# Minibinder variants against the YhfW Rieske domain

The target is the Rieske domain of YhfW, a putative iron-sulfur protein from Bacillus subtilis. Rieske domains hold a 2Fe-2S cluster through two cysteines and two histidines. The binder is a 93-residue helical minibinder. Each variant is built on the reference, meaning the best design so far, and its mutations are kept only if the variant is predicted to bind better.

Structures and outcomes here are all computed; no binding has been measured.

Target sequence: KPDVQFEDISPGEGKAVTINGRRAGAFRDETGCLHLVDTTCTHLGCEVEWNDSEHTWDCPCHGSRFKPSGEVVEGPAIKPLKQIDLD

Starting binder sequence: GPESAEEAMERLERIWTSAFRKWLRERGIDPDNATEEDVEAFIEYMKNRHFGGDEARMREAWGEVFGPEITAEEAERRIREALLEYLRERRRR

Predicted complex (target, then binder):
């Protein structure tokens, strides 16, 4: 697994990354497992940004917010962020 | 129940303020010394990054969320004022 490129991401922390030219977000959970999401907001396609105070992915276009693993917290988005599988 | 336009606006203010704090930190700008010029530079940065550099697109997006209760022009003014108020609170000490 290519966890070496993400080793500076601590448990509970998220970071915008680029994976093979694709914009993405990486979140390391409390067990040390890495979750990768496409940072394209599922409402109208704006790029979401990591909020390191509230630990969410926030969309500045229409105010959608997503859990670190991508599930919707607040709309107008209704679908989760797309999961990225490196394998 | 359904989120009011005011609740959505307050959430957007918080989202942009959090992004502004991060933007300042990434650029090594001490928030206690940040200026209105930094606020304008940040807003331009967000426009380019998230709205394709098109101010009209930014305002249209907010109009879709807030409806007639909060106009797009009012939403933009509130975003700018939230950022300026954050700076004023930093300097009040």
């Amino acid at each position: 697994k290519p966890d070496v490129q993400f080793e500076d991401i601590s448990p509970g922390e998220g970071k915008a990354v680029t994976i093979n030219g694709r914009r993405a977000g990486a979140f390391r959970d409390e067990t040390g497992c890495l979750h990768l999401v496409d940072t394209t907001c599922t409402h109208l396609g704006c790029e979401v940004e990591w909020n390191d105070s509230e630990h969410t992915w926030d969309c500045p276009c229409h105010g959608s917010r997503f859990k670190p693993s991508g599930e919707v917290v607040e709309g107008p988005a209704i679908k989760p962020l797309k999961q990225i599988d490196l394998d | 129940g359904p989120e009011s336009a005011e609740e959505a606006m307050e959430r957007l203010e918080r989202i942009w303020t959090s992004a502004f704090r991060k933007w300042l930190r990434e650029r090594g700008i001490d928030p206690d010394n940040a200026t209105e010029e930094d606020v304008e530079a940040f807003i331009e940065y967000m426009k380019n990054r998230h709205f394709g550099g098109d101010e009209a697109r930014m305002r249209e997006a907010w109009g879709e969320v807030f409806g007639p209760e909060i106009t797009a022009e009012e939403a933009e003014r509130r975003i700018r004022e939230a950022l300026l108020e954050y700076l004023r609170e930093r300097r009040r000490r």

The site on the target combines a loop, Pro60-Cys61-His62-Gly63, with neighbouring strands and a second loop at Glu74-Gly75-Pro76. Acidic residues surround it: Glu47, Glu49, Asp52, Asp58 and Glu74. Arg65 adds a positive charge.

In the starting model, binder helix 1 lies along much of this surface. Its Arg11 reaches Glu74, Ile15 packs against Asp58, Gly63 and Arg65, and Trp16 sits on Pro60. Helix 2 brings Met46 to Pro60 and Arg49 to Glu47, while helix 3 meets Cys61 and His62.

## 1. Arg11→Glu

Arg11 is on helix 1 of the binder. It forms a salt bridge with target Glu74, hydrogen-bonds to the backbone of Gly63 and Gly75, and packs on Gly63, Arg65 and Glu74.

Our model estimates that Arg11→Glu strongly diminishes binding. It finds no dependable placement for this variant, so no new contacts can be read. The likely problem is charge: an acid replaces a base beside the acidic Glu74. The reference keeps Arg11.

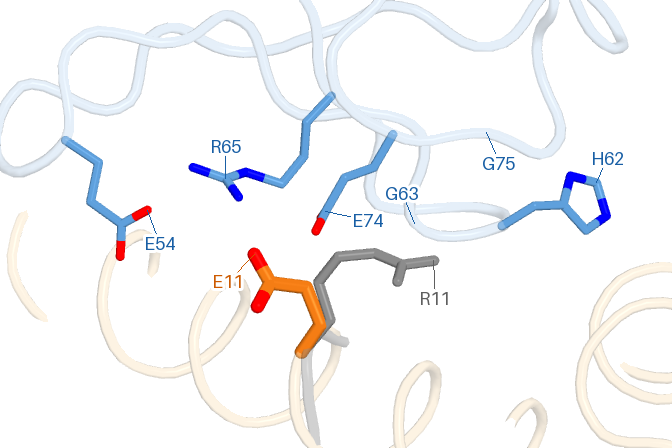
Arg11→Glu laid onto the earlier design's pose, with the old side chain in gray, the new one in orange and target residues in blue, including Gly63, Arg65, Glu74 and Gly75. Throughout, dashed lines are the polar contacts of just the one model drawn; only those that persist from model to model count as bonds in the text.

## 2. Leu12→Tyr

Leu12, next along helix 1, packs its greasy side chain on target Pro60.

Judged against the reference, Leu12→Tyr is predicted to confer no real change in binding. Tyr12 hydrogen-bonds to the backbone of Pro60 and Cys61 and packs along the loop from Pro60 to Gly63. Meanwhile binder His50, Ala61 and Trp62 each lose a hydrogen bond to the target. The gains and losses plausibly offset each other. Leu12 stays.

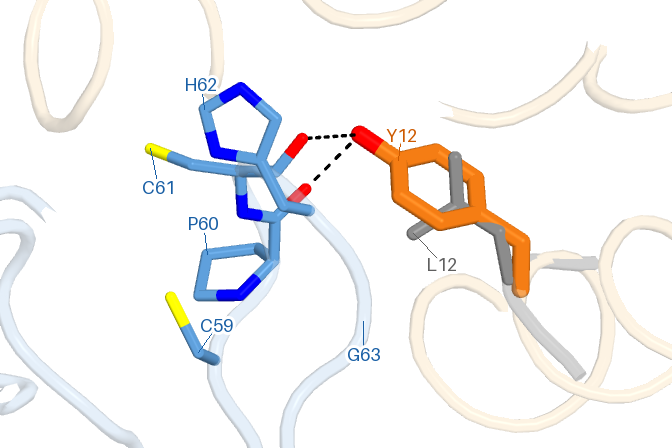
Leu12→Tyr beside target residues Cys59, Pro60, Cys61, His62 and Gly63.

## 3. Arg11→Ser

This variant returns to Arg11, with its salt bridge to target Glu74 and its hydrogen bonds to the backbone of Gly63 and Gly75. Serine is short, polar and uncharged.

Next to the reference, the Arg11→Ser variant is predicted to bind the target worse. Ser11 hydrogen-bonds to Glu74 and to the backbone of Gly63, but the salt bridge and the contacts with Arg65 and Gly75 are gone. Arg14 picks up a salt bridge with Glu74, which does not appear to make up the loss. A small neutral side chain probably replaces only part of what arginine does. Arg11 stays.

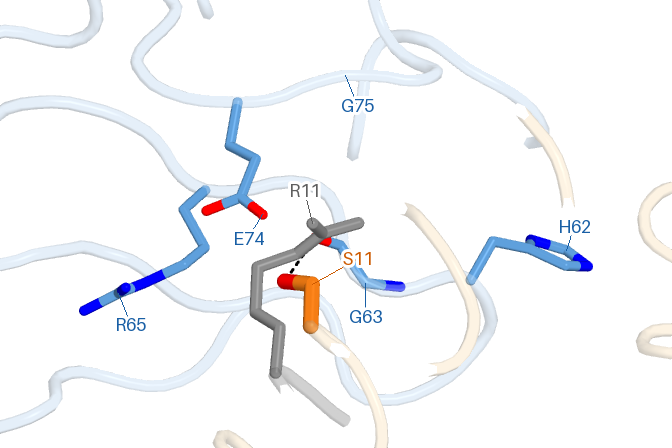
Arg11→Ser beside target residues His62, Gly63, Arg65, Glu74 and Gly75.

## 4. Ile15→Tyr + Ala19→Lys

Both residues are on helix 1. Ile15 packs on target Asp58, Gly63 and Arg65, while Ala19 makes only slight contact with Glu49.

Ile15→Tyr + Ala19→Lys is predicted to leave the binder a much weaker binder. The model cannot settle the variant on the target, so neither new side chain has readable contacts. Tyrosine is much bulkier than isoleucine and may not fit the same space, but the pair does not show which mutation is responsible. Neither is kept.

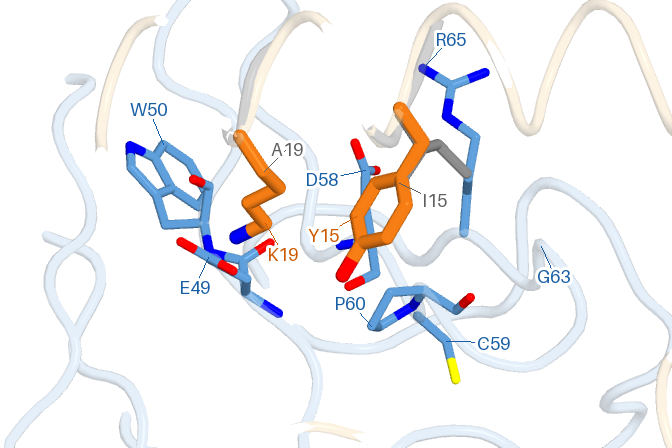
Ile15→Tyr and Ala19→Lys laid onto the earlier design's pose, near target residues Glu49, Asp58, Pro60, Gly63 and Arg65.

## 5. Glu64→Leu

Glu64 is on helix 3 of the binder, where it hydrogen-bonds to target His62.

Curator note — with Glu64→Leu in place, the binder plausibly binds the target about the same, by prediction. Leu64 gives up the hydrogen bond and gains only a slight contact with target Leu44. The Glu64 hydrogen bond therefore probably contributes little. The reference retains Glu64.

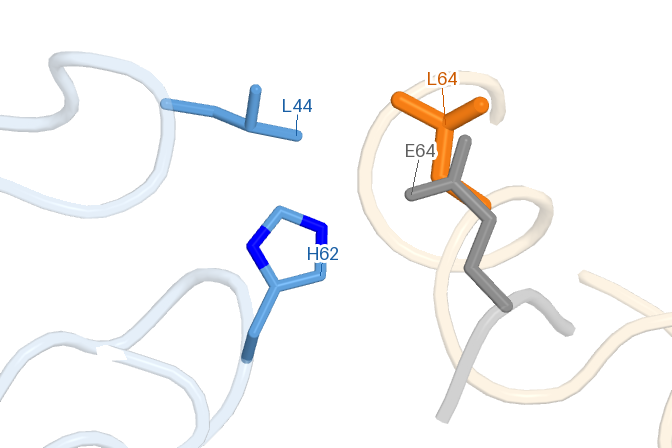
Glu64→Leu beside target residues Leu44 and His62.

## 6. Lys22→Met + Glu64→Asp

Lys22, on helix 1, forms a salt bridge with target Glu49. Glu64 hydrogen-bonds to target His62.

Our model estimates that Lys22→Met + Glu64→Asp does not appreciably change binding. Met22 packs on Trp50 and Asp52, and binder Arg21 gains a salt bridge with Asp52. Asp64 barely reaches Leu44. New packing and a new charge pair may compensate for the lost contacts, though the two mutations are not separated. Both original residues stay.

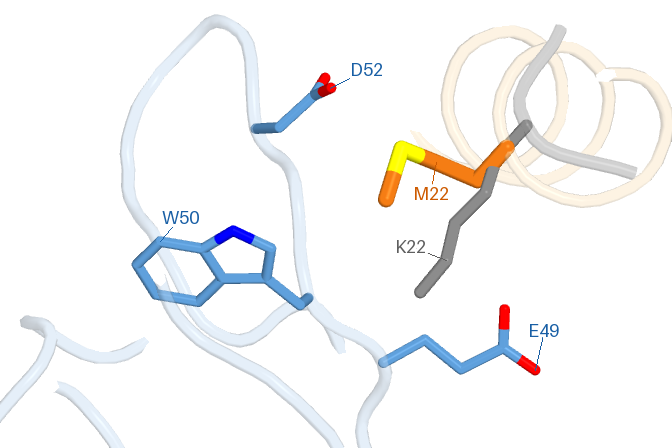
Lys22→Met beside target residues Glu49, Trp50 and Asp52.

## 7. Arg11→Asn + His50→Glu

Arg11 makes the contacts with Glu74, Gly63, Gly75 and Arg65 already described. His50, on helix 2, packs on target Glu47 and Pro60 and hydrogen-bonds to the backbone of Glu47.

Judged against the reference, Arg11→Asn + His50→Glu is predicted to confer much diminished binding. The modelled complex is too uncertain to show where either new side chain goes. Asparagine removes the positive charge near Glu74, and Glu50 would put an acid near Glu47; either change, or both, could be at fault. The reference is unchanged.

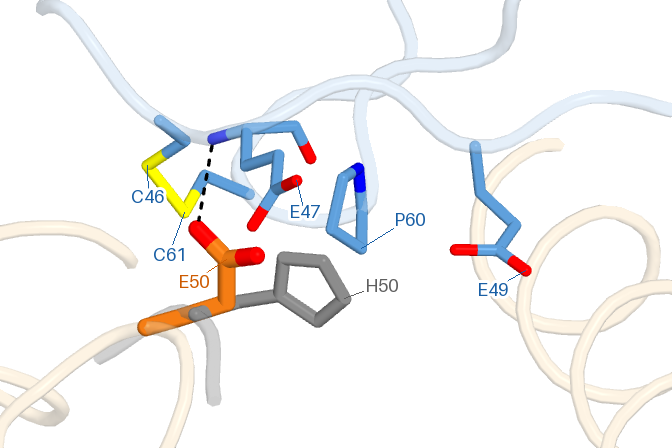
His50→Glu beside target residues Cys46, Glu47, Glu49, Pro60 and Cys61.

## 8. Arg11→His + Arg49→Glu

Arg11 again carries the salt bridge to target Glu74. Arg49, on helix 2, forms one with target Glu47.

Next to the reference, the Arg11→His + Arg49→Glu variant is predicted to bind the target far worse. Again, no reliable contacts emerge for the new residues. Histidine is shorter than arginine and usually neutral, while Glu49 on the binder would face an acid of the same charge. The variant cannot divide the blame. Both arginines stay.

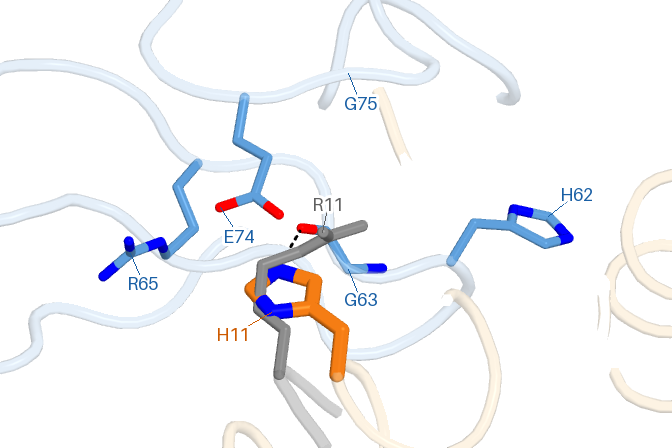
Arg11→His beside target residues His62, Gly63, Arg65, Glu74 and Gly75.

## 9. Ala19→Phe + His50→Tyr

Ala19 barely meets target Glu49. His50 packs on Glu47 and Pro60 and hydrogen-bonds to the backbone of Glu47.

Ala19→Phe + His50→Tyr is predicted to leave the binder a stronger binder. Phe19 packs on Glu49, Asp58 and Pro60. Tyr50 packs on Glu47, Pro60 and Cys61, without the former hydrogen bond. The larger aromatic surface around Pro60 probably helps, but credit belongs to the pair. Both mutations enter the reference.

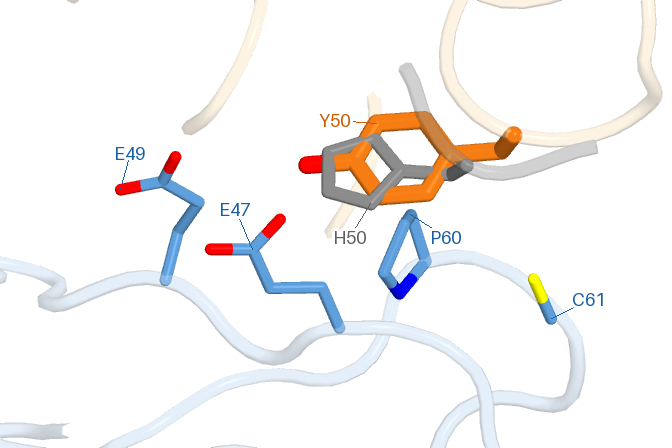
His50→Tyr beside target residues Glu47, Glu49, Pro60 and Cys61.

## 10. Phe19→Asn

Phe19 now packs on target Glu49, Asp58 and Pro60. This variant changes it alone, leaving Tyr50 in place.

Curator note — with Phe19→Asn in place, the binder plausibly binds the target worse, by prediction. Asn19 retains contact with Glu49 but not with Asp58 or Pro60. New contacts elsewhere, including a hydrogen bond from Tyr50 to the backbone of Glu47, do not rescue it. The smaller, polar side chain probably covers too little of the surface. Phe19 stays.

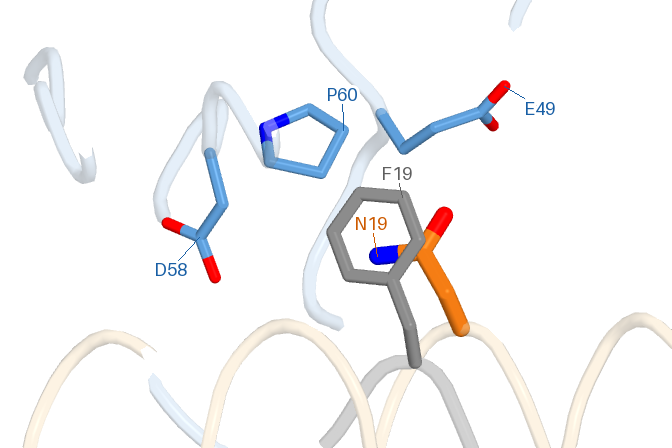
Phe19→Asn beside target residues Glu49, Asp58 and Pro60.

## 11. Ile15→Met + Lys22→His

In the current reference, Ile15 packs on target Asp58, Pro60, Gly63 and Arg65. Lys22 forms a salt bridge with Glu49.

Our model estimates that Ile15→Met + Lys22→His greatly diminishes binding. Met15 covers the same residues and adds Cys59, whereas His22 has no steady contact with the target. Arg11 also loses its packing on Arg65, and Leu12 its packing on Pro60. Loss of the Lys22 charge pair may contribute, but the combination leaves the cause open. Neither mutation is kept.

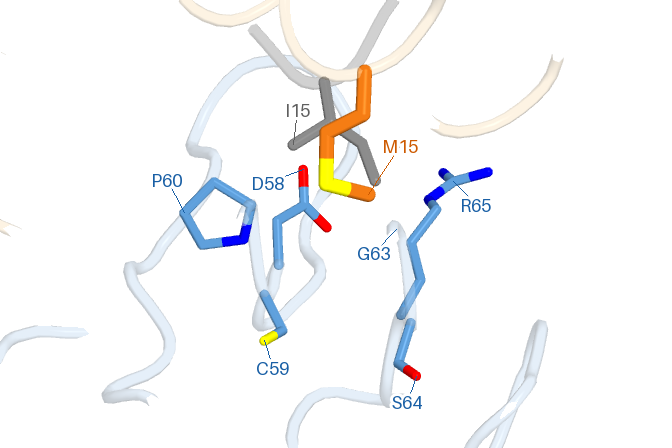
Ile15→Met beside target residues Asp58, Cys59, Pro60, Gly63, Ser64 and Arg65.

## 12. Arg21→Lys

Arg21, on helix 1, hydrogen-bonds to target Ser53 at the edge of the site.

Judged against the reference, Arg21→Lys is predicted to confer essentially no change in binding. Lys21 keeps the positive charge but makes no steady contact with the target. The hydrogen bond to Ser53 therefore seems dispensable. Arg21 remains in the reference.

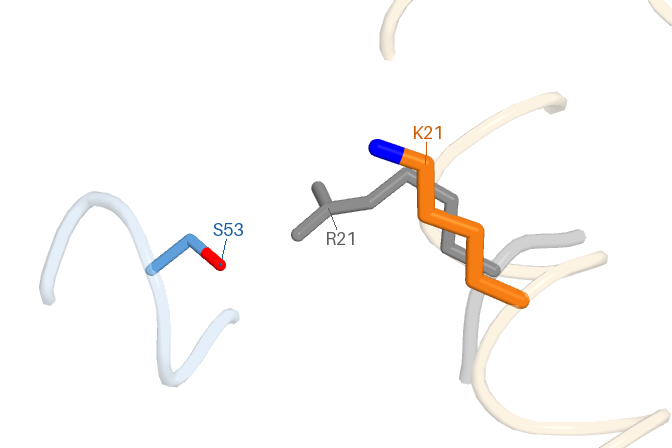
Arg21→Lys beside target residue Ser53.

## 13. Arg11→Trp

Arg11 still pairs with target Glu74 and hydrogen-bonds to the backbone of Gly63 and Gly75. Tryptophan offers a large aromatic surface in its place.

Next to the reference, the Arg11→Trp variant is predicted to bind the target far worse. Trp11 packs only on Arg65, and Phe19 loses its contact with Asp58. Added bulk probably cannot replace the positive charge beside Glu74. Arg11 stays.

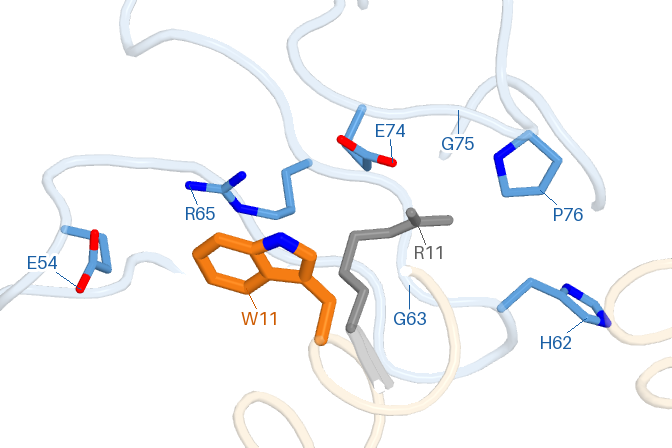
Arg11→Trp beside target residues including His62, Gly63, Arg65, Glu74 and Gly75.

## 14. Glu3→Asp + Ile15→Gln + Met46→Tyr + Tyr50→Ala

Glu3, in the binder's first loop, barely touches target Gly75. Ile15 packs on Asp58, Pro60, Gly63 and Arg65, Met46 on Pro60, and Tyr50 on Glu47, Pro60 and Cys61.

This four-part variant is predicted to leave the binder a far weaker binder. No trustworthy arrangement on the target emerges for any of the new side chains. Gln15 and Ala50 both reduce nonpolar surface, a plausible source of loss, but the four effects cannot be separated. All four mutations are dropped.

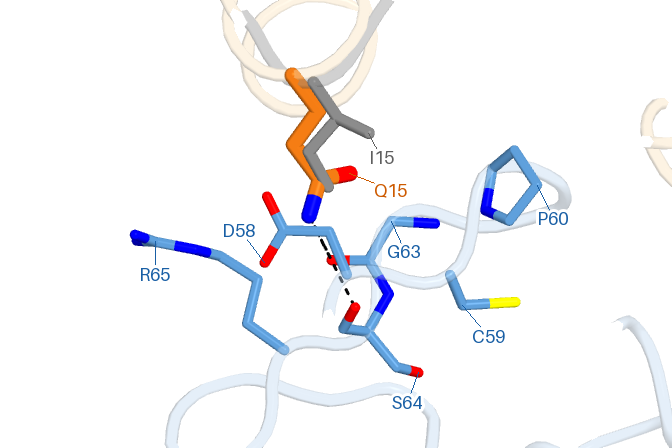
Ile15→Gln beside target residues Asp58, Cys59, Pro60, Gly63, Ser64 and Arg65.

## 15. Leu12→Gln

Leu12 packs on target Pro60 and His62 in the current reference. Glutamine is similar in length but polar.

Curator note — with Leu12→Gln in place, the binder plausibly binds the target better, by prediction. Gln12 exchanges the packing for hydrogen bonds to the backbone of Pro60 and Gly63. Arg14 gains a salt bridge with Glu54, and Tyr50 gains a hydrogen bond to the backbone of Glu47. A slim polar side chain probably suits this stretch of backbone. Gln12 joins the reference.

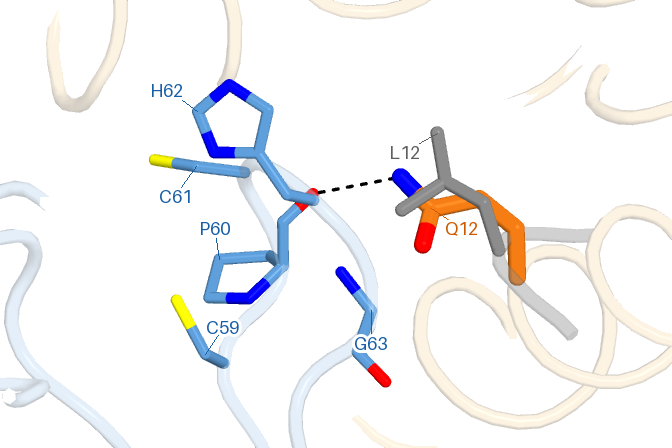
Leu12→Gln beside target residues Cys59, Pro60, Cys61, His62 and Gly63.

## 16. Ile15→Met

Ile15 packs on target Asp58, Pro60, Gly63 and Arg65. Here the methionine is tested alone, with Lys22 untouched.

Our model estimates that Ile15→Met greatly diminishes binding. Met15 packs on the same four residues, so its own contacts do not explain the drop. Elsewhere, Arg14 loses its salt bridge with Glu54 and Tyr50 its packing on Cys46. Methionine's greater flexibility may make it a poorer fit than branched isoleucine. Ile15 stays.

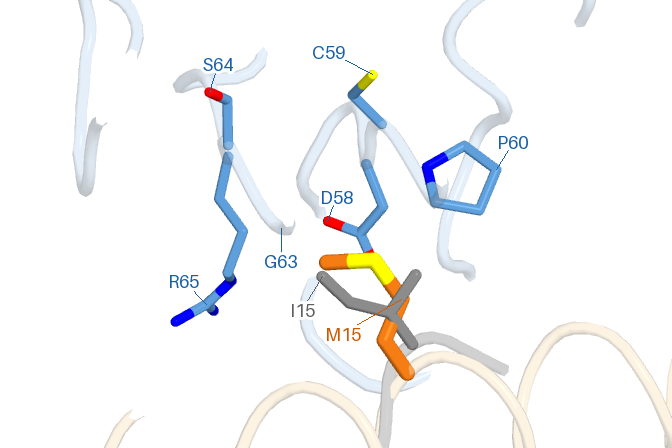
Ile15→Met beside target residues Asp58, Cys59, Pro60, Gly63, Ser64 and Arg65.

## 17. Gln12→Phe + Ser18→Arg + Lys22→Arg + Phe66→Ala

Gln12 hydrogen-bonds to the backbone of target Pro60 and Gly63. Ser18 lightly touches Asn51, Lys22 is in slight contact with Glu49 and Trp50, and Phe66 on helix 3 has no steady contact.

Judged against the reference, this combination is predicted to confer diminished binding. Phe12 packs from Pro60 to Gly63, Arg18 forms a salt bridge with Asp58 but lies near Arg65, and Arg22 forms a salt bridge with Glu49. Ala66 touches nothing steadily. These added contacts do not explain the loss, though Phe12 cannot replace the hydrogen bonds of Gln12. None of the four is kept.

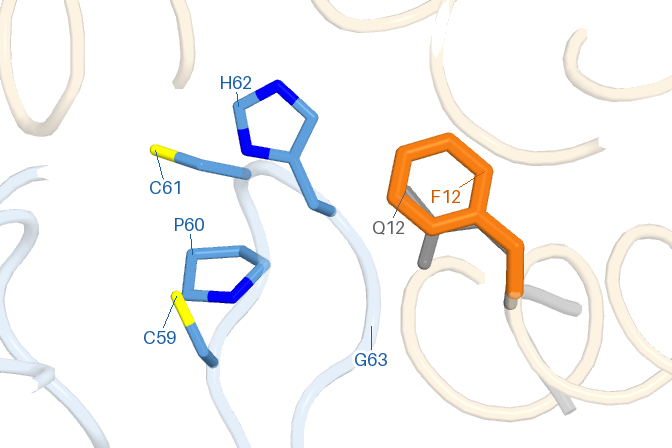
Gln12→Phe beside target residues Cys59, Pro60, Cys61, His62 and Gly63.

## 18. Ser18→Arg + Arg21→Glu + Lys22→Arg + Tyr50→Pro

Ser18 and Lys22 make only slight contacts. Arg21 forms a salt bridge with target Asp52 and hydrogen-bonds to Ser53. Tyr50 packs on Cys46, Glu47, Pro60 and Cys61 and hydrogen-bonds to the backbone of Glu47.

Next to the reference, this variant is predicted to bind the target far worse. Its position on the target is too poorly defined for contacts to be assigned. Proline tends to disrupt helices and also removes the tyrosine ring, so Tyr50→Pro is a plausible culprit, though not an isolated one. The reference is unchanged.

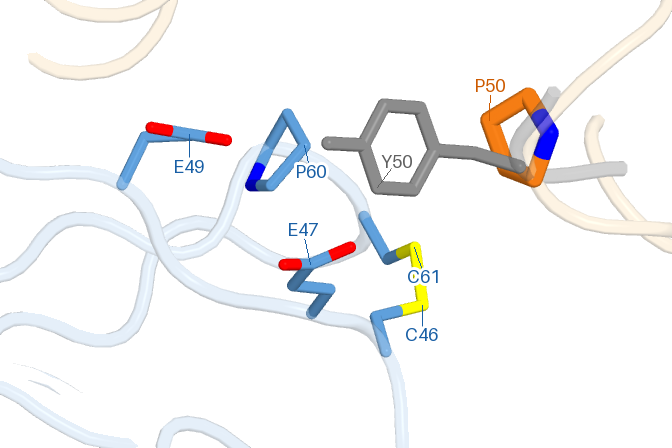
Tyr50→Pro laid onto the earlier design's pose, near target residues Cys46, Glu47, Glu49, Pro60 and Cys61.

## 19. Arg14→Asn + Arg21→Glu + Glu64→Tyr + Ala75→Leu

Arg14 forms a salt bridge with target Glu54 but also lies close to Arg65. Arg21 pairs with Asp52 and hydrogen-bonds to Ser53. Glu64 barely meets His62, and Ala75 on helix 4 makes no steady contact.

Together, these four mutations are predicted to leave the binder a stronger binder. None of the new side chains touches the target steadily. Instead, Gln12 gains a hydrogen bond to the backbone of Cys61, Arg49 a salt bridge with target Glu49, and Met58 packing on Cys46. Relief of the Arg14–Arg65 repulsion may help, but the contacts do not show which mutation matters. All four enter the reference.

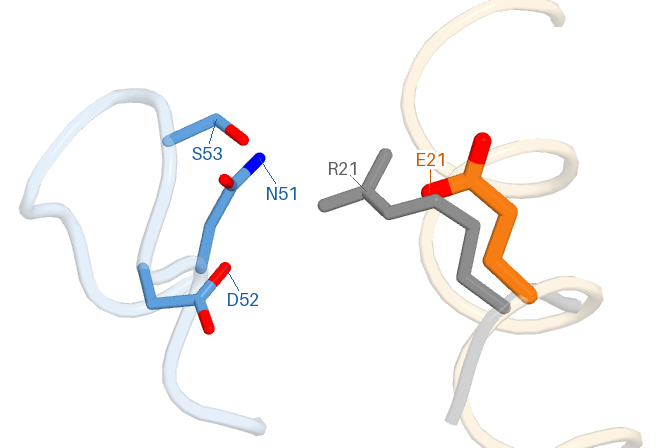
Arg21→Glu beside target residues Asn51, Asp52 and Ser53.

## The final design

The last reference is the overall best, predicted to bind far better than the starting design. It carries Leu12→Gln, Arg14→Asn, Ala19→Phe, Arg21→Glu, His50→Tyr, Glu64→Tyr and Ala75→Leu.

Final binder sequence: GPESAEEAMERQENIWTSFFEKWLRERGIDPDNATEEDVEAFIEYMKNRYFGGDEARMREAWGYVFGPEITAEELERRIREALLEYLRERRRR

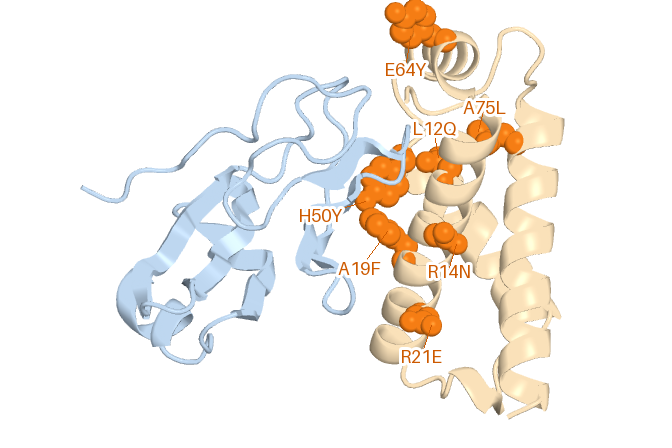
The whole final complex, with the target in pale blue, the binder in pale orange and the side chains that differ from the start as orange spheres.

## What this target wants from a binder

The predictions favor a positively charged, hydrogen-bonding side chain at position 11, facing target Glu74 and the backbone of Gly63 and Gly75. Arginine outperforms every replacement tried. Serine is the least damaging; glutamate and tryptophan, each tested alone, cost far more.

Position 15 favors isoleucine against Asp58, Pro60, Gly63 and Arg65. Methionine alone is predicted to be much worse despite similar contacts, so matching a contact list is not enough. Tyrosine and glutamine also appear in poor variants, but only alongside other mutations.

Position 12 favors a slim polar side chain that can reach the backbone of the Pro60–Gly63 loop. Glutamine improves the prediction; tyrosine, tried in the earlier starting design, makes no difference. Phenylalanine falls within a losing combination, so its own effect is uncertain.

An aromatic residue suits position 19, where phenylalanine covers Glu49, Asp58 and Pro60 and asparagine does worse. Tyrosine at position 50 belongs to the best design, but its advantage over histidine is never isolated. Glutamate, alanine and proline there occur only in failed combinations, which makes them risky rather than excluded.

Arg49 is worth keeping near the acidic Glu47 and Glu49, although its reversal to glutamate was tested only with another mutation. The edge is more forgiving: Arg21 tolerates lysine and Glu64 tolerates leucine with little predicted change. The benefit of the last four mutations belongs to the set, not to any one of them.

Overall, the predictions favor keeping Arg11 and Ile15, placing aromatic surface near Pro60, and using a compact polar group along the loop backbone. They advise against losing the positive charge beside Glu74, and against assuming that extra bulk or extra contacts will improve the predicted binding.